Student: The target is a CBS domain-containing protein from Chloroflexota.

Target sequence: MDKERRVRDIYHKGVIFCKPDTPLQEVVRVMADTEIHAIMVAEREGEPPVGVVSHTDAIAHYGEDLTAIQAREVMTPDVISISEDATVEEAASKLLESHIHRLLVVGETGKPLGILSTTDIIREMRGTRWVWYLD

Starting binder: RIDRFEREFESEGFKVILRMGPNPNDPEGDTLVLTLIQRKFRDGDPDDYRETEFRVVFLKEDADEFLERFVRFRNRYVRDELEAERQ

Computed backbone of the complex, before any changes:
Amino acid sequence: MDKERRVRDIYHKGVIFCKPDTPLQEVVRVMADTEIHAIMVAEREGEPPVGVVSHTDAIAHYGEDLTAIQAREVMTPDVISISEDATVEEAASKLLESHIHRLLVVGETGKPLGILSTTDIIREMRGTRWVWYLD
Amino acid sequence: RIDRFEREFESEGFKVILRMGPNPNDPEGDTLVLTLIQRKFRDGDPDDYRETEFRVVFLKEDADEFLERFVRFRNRYVRDELEAERQ
Repeated sequence: MDKERRVRDIYHKGVIFCKPDTPLQEVVRVMADTEIHAIMVAEREGEPPVGVVSHTDAIAHYGEDLTAIQAREVMTPDVISISEDATVEEAASKLLESHIHRLLVVGETGKPLGILSTTDIIREMRGTRWVWYLD
Repeated sequence: RIDRFEREFESEGFKVILRMGPNPNDPEGDTLVLTLIQRKFRDGDPDDYRETEFRVVFLKEDADEFLERFVRFRNRYVRDELEAERQ
């Protein structure tokens, strides 16, 4: 594996945000309809997120009245980020040390660029795909 | 390259506004924001509604890739915008 590969080479582009008072019903709708697995929670436009809602956070409330529960009540309040210029090895270490599956990818000004997951790192480790393409 | 659009659609009891444009919180101007606003009406009253808002931030250079990857959020107007830009 090339240790010189950078987070910017493999992360999923784009970051989705909601406000802390967003009903969990709407968070789940967006997750299901977009297949996005993590939604950042931010108080105001342009501010750093205060938490993240994952699938695990959401499904813990199966069977409850999701219109009565807010994103801030179910979110994980610690958002861990990584620079797009970090190496993939640094990202893997950070995921493992923090016992999490996703990092917020940020640029040099701290602006959100995307999400890096353990699945993205697995794809990088895989190298060549099994599927052959014939001309 | 698509870097701005706005679309609305309505169904009984709700309106969705889908808007994309430059990120006002990015002084370097390298990012776009796609905003989804859902307006849910109470008892059919156009003046009594609740809104929820989701914002997606991504690089301008990633717009085509991101919008195509956002397939489940695909609706007629997003696809039409992509096709118009290709012409």

Tutor: The structures and the direction of every change in binding are computed predictions, with no measurement to confirm them.

Student: The first round is N25D, in a binder loop. What happens?

Tutor: Predicted affinity holds about level. Asparagine rests against the target's G46, and aspartate keeps that contact while hydrogen-bonding to its backbone. The extra bond brings no clear benefit, so the starting design remains the reference, the best so far, on which the next swap is made.

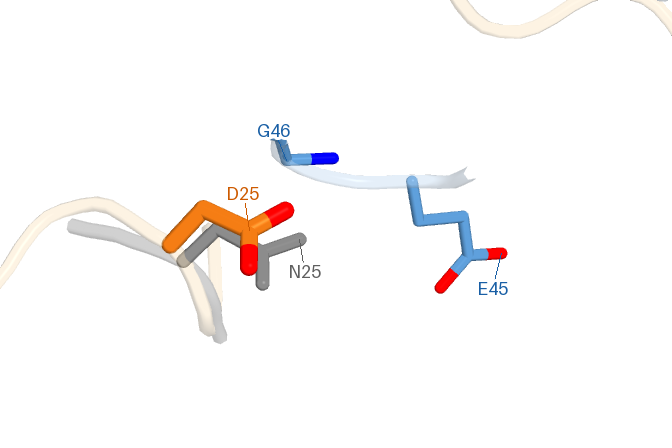
The binder's N25D swap near target E45 and G46, with the old side chain gray, the new one orange and target residues blue. Dashes in these pictures mark polar contacts in a single prediction; only those that persist from model to model count as bonds in the text.

Student: What about R55Y, on the binder's fourth strand?

Tutor: It outperforms in silico and becomes the reference. Both residues pair backbone to backbone with target F17 and lie against E45, but tyrosine also packs against F17. That aromatic contact probably explains the gain. Elsewhere, binder E28 moves away from the like-charged target E108, and binder F70 leaves target T34.

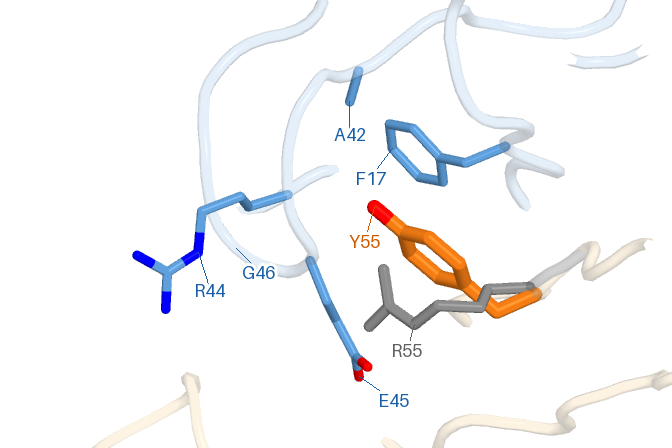
R55Y beside target F17, R44 and E45.

Student: And L59F, further along that strand?

Tutor: Predicted affinity falls sharply. Leucine nestles against target L113, whereas with phenylalanine the binder cannot be placed reliably. The ring may be too bulky, though there is no dependable structure to show it. Leucine stays.

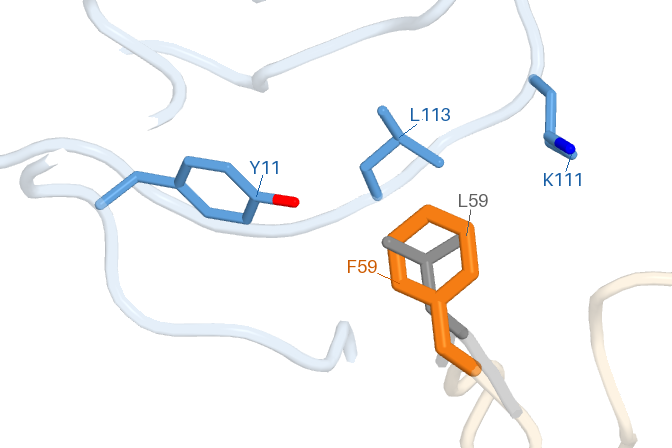
L59F with target Y11, K111 and L113.

Student: What does F66A do in the binder's helix?

Tutor: It is expected to help, and it is carried forward. Phenylalanine lies on the target's K13 and G14, while alanine makes no lasting contact. However, binder F70 now reaches target I16 and I36, so removing one ring may let its neighbour settle onto a more hydrophobic surface.

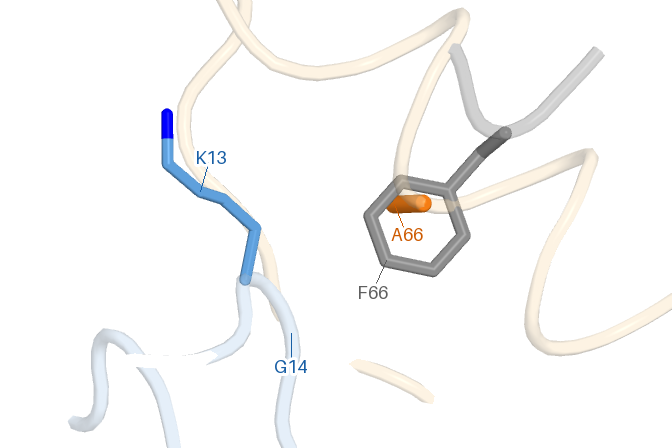
F66A next to target K13 and G14.

Student: With that alanine in place, how does the reversal Y55R fare?

Tutor: It underperforms in silico. Arginine keeps the backbone pairing and forms a salt bridge with target E45, but gives up the packing on F17. The binder shifts, gaining some contacts while its D26 and D30 lose their salt bridges to target K111. Tyrosine stays, apparently seating the binder better.

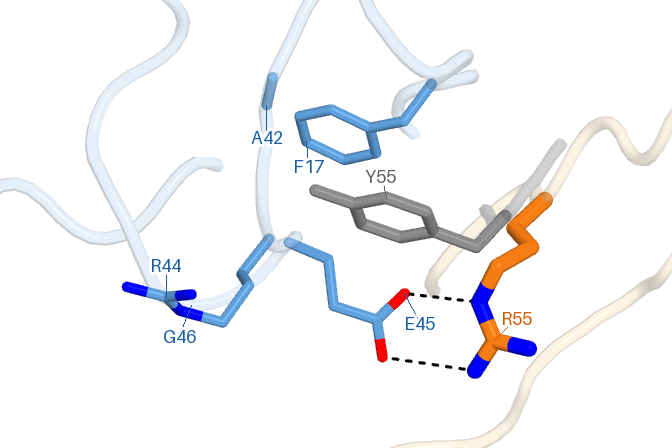
Y55R beside target F17, R44 and E45.

Student: Next door on the strand, what about F54W?

Tutor: That is expected to be a weaker binder, so it is dropped. Phenylalanine sits in a largely hydrophobic patch formed by target I16, C18, E26, V27, V30 and I39. Tryptophan touches all of these plus T22, so the contacts don't explain the loss. The larger ring may fit less comfortably.

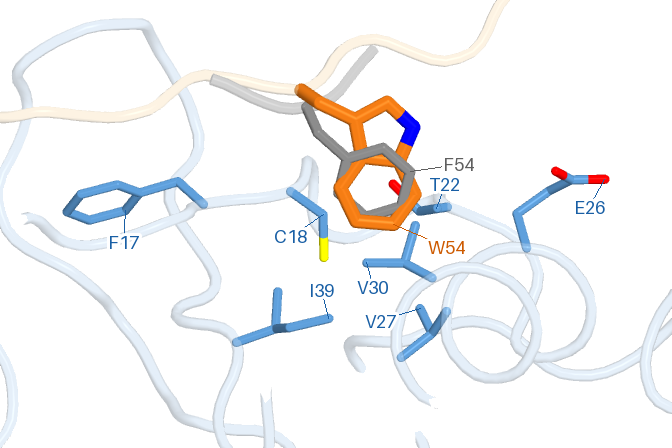
F54W among target C18, T22, E26, V27, V30 and I39.

Student: How does the loop swap D30N compare?

Tutor: It ties with the reference in silico and is not kept. A salt bridge to target K111 becomes a hydrogen bond. Binder D26 and E28 also pair with that lysine, which may make this particular charge dispensable.

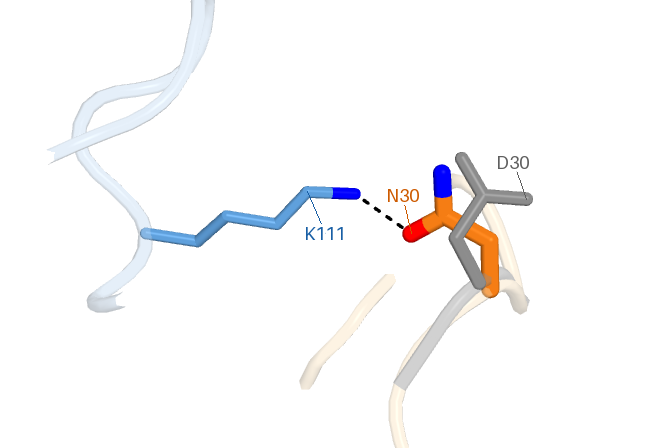
D30N with target K111.

Student: R72D reverses a charge on the helix. Does that matter?

Tutor: Predicted affinity is essentially unchanged, and the reference stands. Neither residue holds a steady contact with the target, which is probably why.

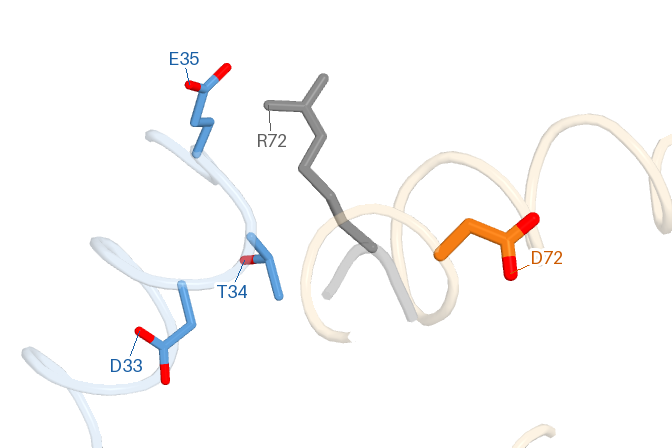
R72D with target D33, T34 and E35.

Student: Back on the fourth strand, what comes of T52K?

Tutor: It is expected to hurt badly. Threonine rests on target E26, and lysine might seem a natural partner for that acid, yet no reliable bound arrangement emerges. The cause is unclear, though a long side chain may lack room. Threonine stays.

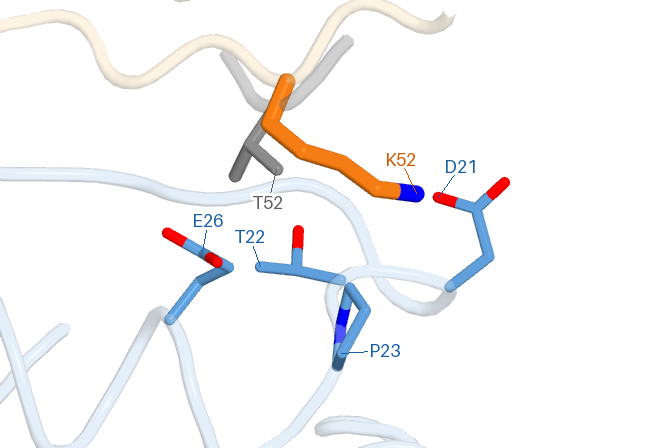
T52K near target T22, P23 and E26.

Student: And V57I on the same strand?

Tutor: It is expected to make little difference, so valine remains. Both residues hydrogen-bond through their backbone to that of target V15 and lean on F17 and P112. The extra carbon finds no new partner.

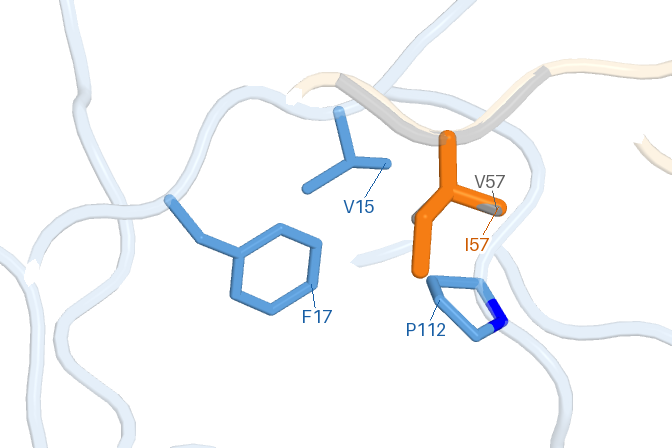
V57I with target V15, F17 and P112.

Student: What happens with L59V?

Tutor: Predicted affinity falls, and the swap is discarded. The shorter valine only grazes target L113, where leucine packs properly. A new salt bridge between binder E53 and target K19 evidently does not compensate.

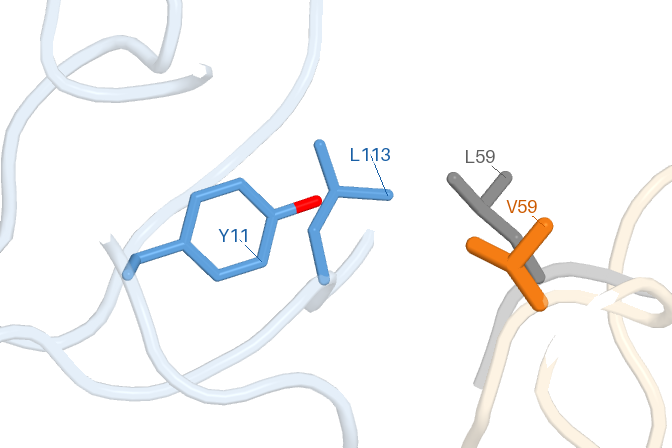
L59V near target Y11 and L113.

Student: And L59A?

Tutor: It also underperforms in silico, with alanine hardly reaching target L113. Taken with valine and phenylalanine, this suggests the site needs leucine's reach without a ring's bulk. The reference keeps L59.

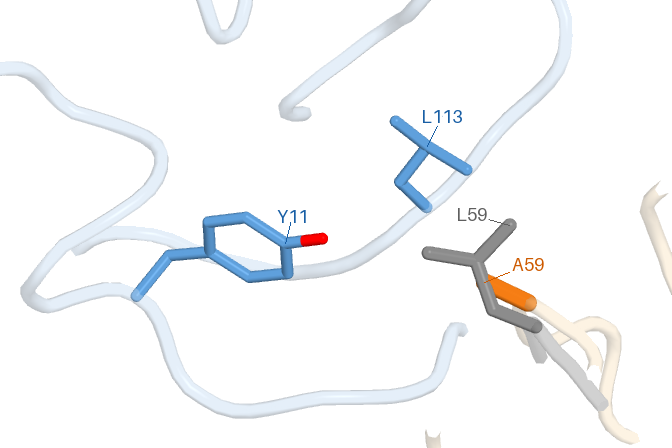
L59A near target Y11 and L113.

Student: This round returns to the binder loop with N25L. How does it go?

Tutor: It is expected to hurt, so asparagine stays. In the current reference, N25 touches target G46 and hydrogen-bonds to the backbone of E45. Leucine keeps the G46 contact, but its side chain cannot form that bond, and binder E28 also loses its salt bridge to target K111. Since aspartate is tolerated, a small polar group seems to suit this spot.

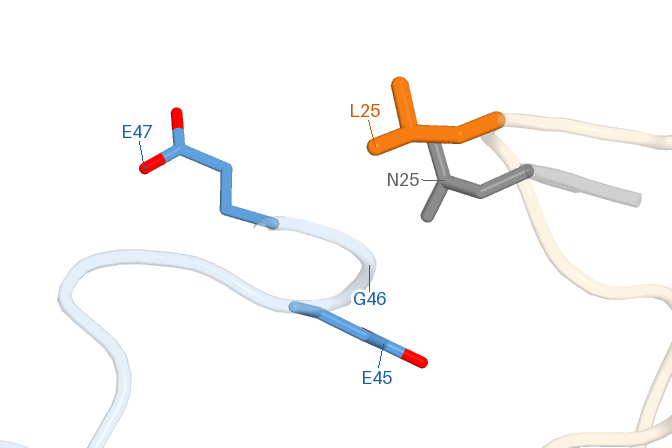
N25L beside target E45, G46 and E47.

Student: What about F70R in the helix?

Tutor: The result is expected to be a weaker binder and is set aside. Phenylalanine covers target G14, I16 and I36, while arginine merely brushes H12, T34 and I36. A charged tip is probably a poor substitute for a ring against those isoleucines.

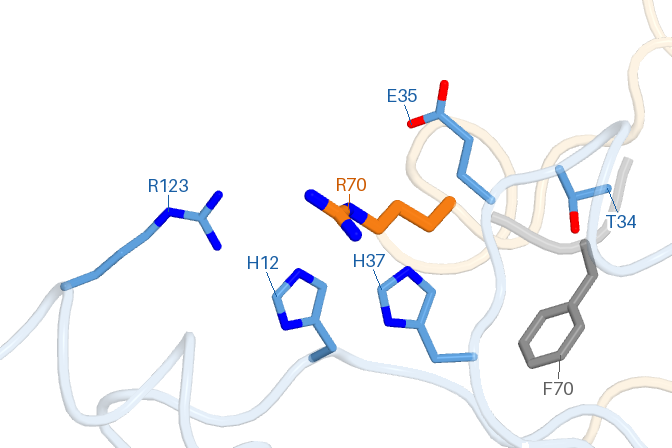
F70R near target H12, T34 and E35, with the old binder laid onto the new pose.

Student: Earlier in the helix, what does E65Y do?

Tutor: Predicted affinity stays about the same, so the reference is unchanged. Glutamate scarcely meets target K13, while tyrosine lies against it, and binder F73 picks up target D33. The added contact brings no evident advantage.

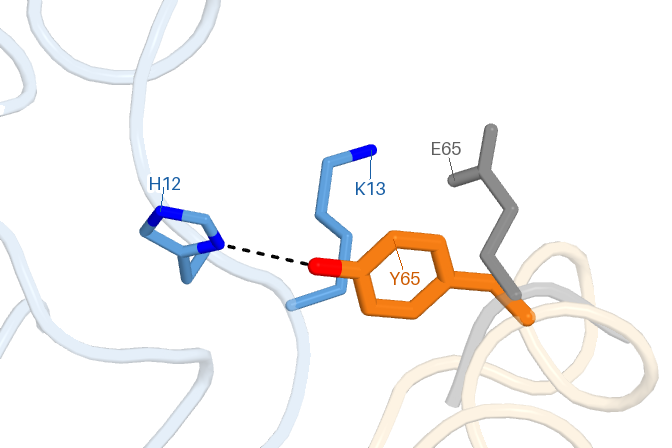
E65Y next to target H12 and K13.

Student: How does F70P fare?

Tutor: It underperforms in silico and is dropped. Proline loses the ring's contacts with target G14, I16 and I36 and forms no steady ones of its own. It can also distort a helix, which may add to the cost.

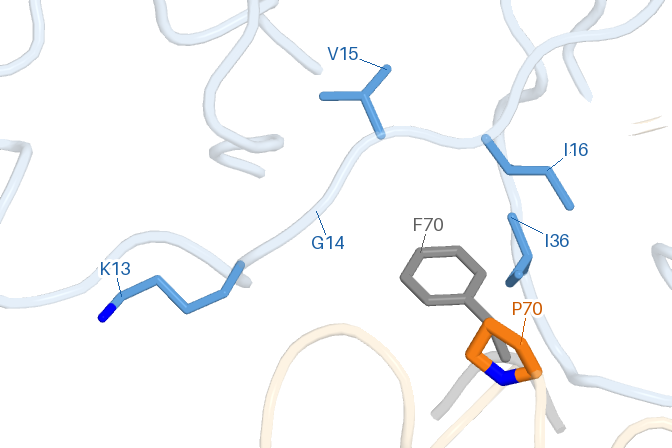
F70P with target G14, I16 and I36.

Student: And F70L?

Tutor: Predicted affinity falls here too, and the reference holds. Leucine is hydrophobic and comfortable in a helix, yet it has no lasting hold on the surface phenylalanine covers. Hydrophobicity without enough reach appears insufficient.

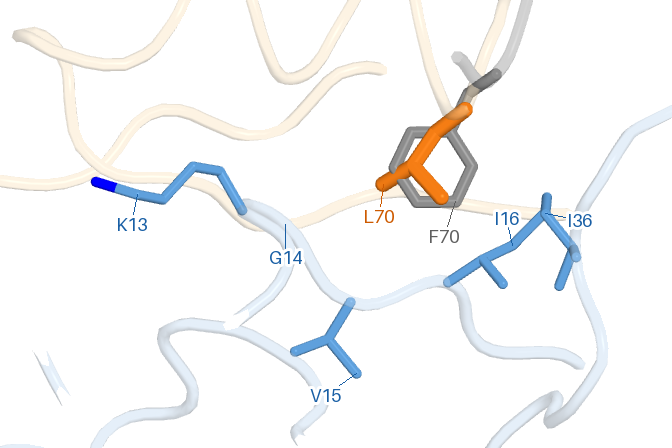
F70L with target G14, I16 and I36.

Student: What about F70W?

Tutor: Predicted affinity rises greatly, making this the new reference. Tryptophan gives up target G14, keeps I16 and I36, and extends to V30 and T34 on the target's helix. Its broad ring probably spans this patch better than the other residues tried. Among the accompanying adjustments, binder F73 meets target V30 and binder Y55 hydrogen-bonds to the backbone of target R44, while binder T52 trades target E26 for P23.

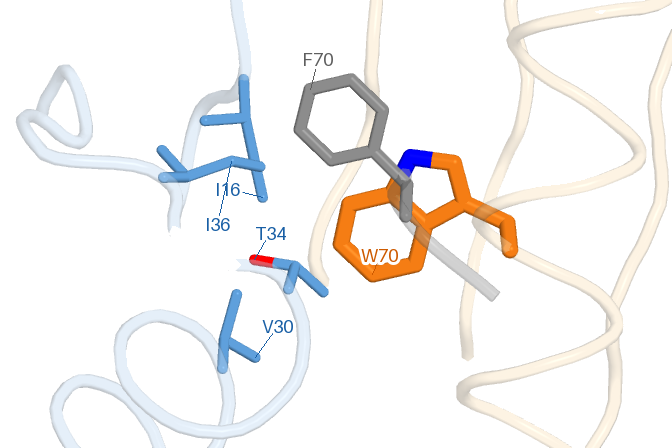
F70W among target I16, V30, T34 and I36, with the old binder laid onto the new pose.

Student: And Y55E, on the fourth strand?

Tutor: It underperforms by a wide margin in silico, so tyrosine stays. Glutamate preserves the backbone pairing with target F17, but loses the packing on that ring and the bond to R44. It also puts a negative charge beside target E45. Lost contact and repulsion probably both contribute.

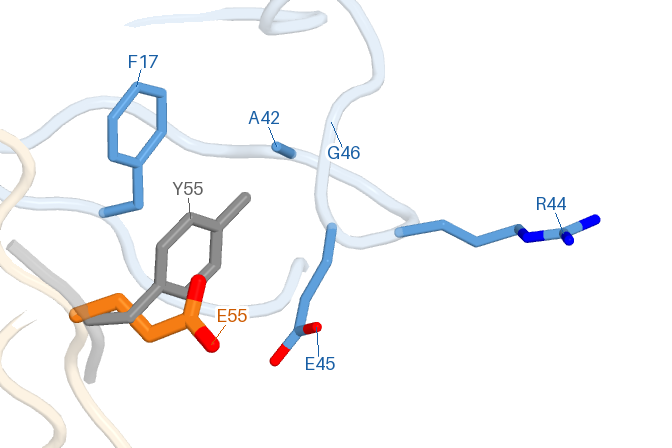
Y55E beside target F17, R44 and E45.

Student: Which design comes out best overall?

Tutor: The one carrying R55Y, F66A and F70W. It is expected to be a far stronger binder than the starting design, and its interface is modelled with confidence.

Final binder: RIDRFEREFESEGFKVILRMGPNPNDPEGDTLVLTLIQRKFRDGDPDDYRETEFYVVFLKEDADEALERWVRFRNRYVRDELEAERQ

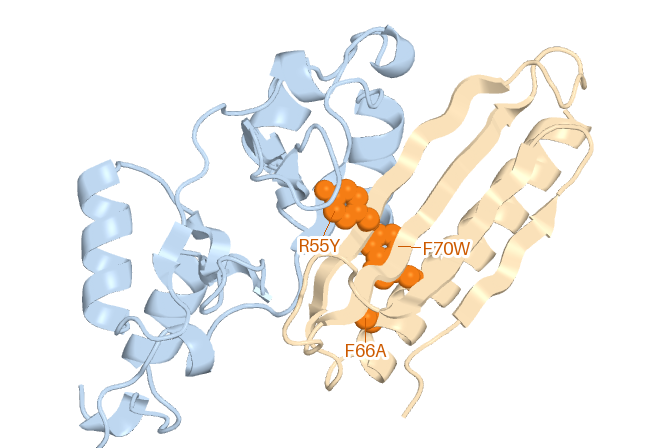
The whole final complex, with the target pale blue, the binder pale orange and the side chains that differ from the start as orange spheres.

Student: So what does this target want from a binder?

Tutor: The predictions favor a strand whose backbone pairs with target V15 and F17 through binder positions 57 and 55. Along that strand, they prefer threonine over lysine at 52, phenylalanine at 54, tyrosine at 55, valine or isoleucine at 57, and leucine at 59. On the binder's helix, they favor a small alanine at 66 and a broad tryptophan at 70, covering target I16, V30, T34 and I36. In the binder's loop, they favor a small polar residue at 25, while nearby acids meet target K111, although the charge at 30 appears optional.

The changes to avoid, as modelled, are a charge at 55, especially a negative one, a larger ring at 54, a shorter or bulkier residue at 59, leucine at 25, and loss of the aromatic ring at 70.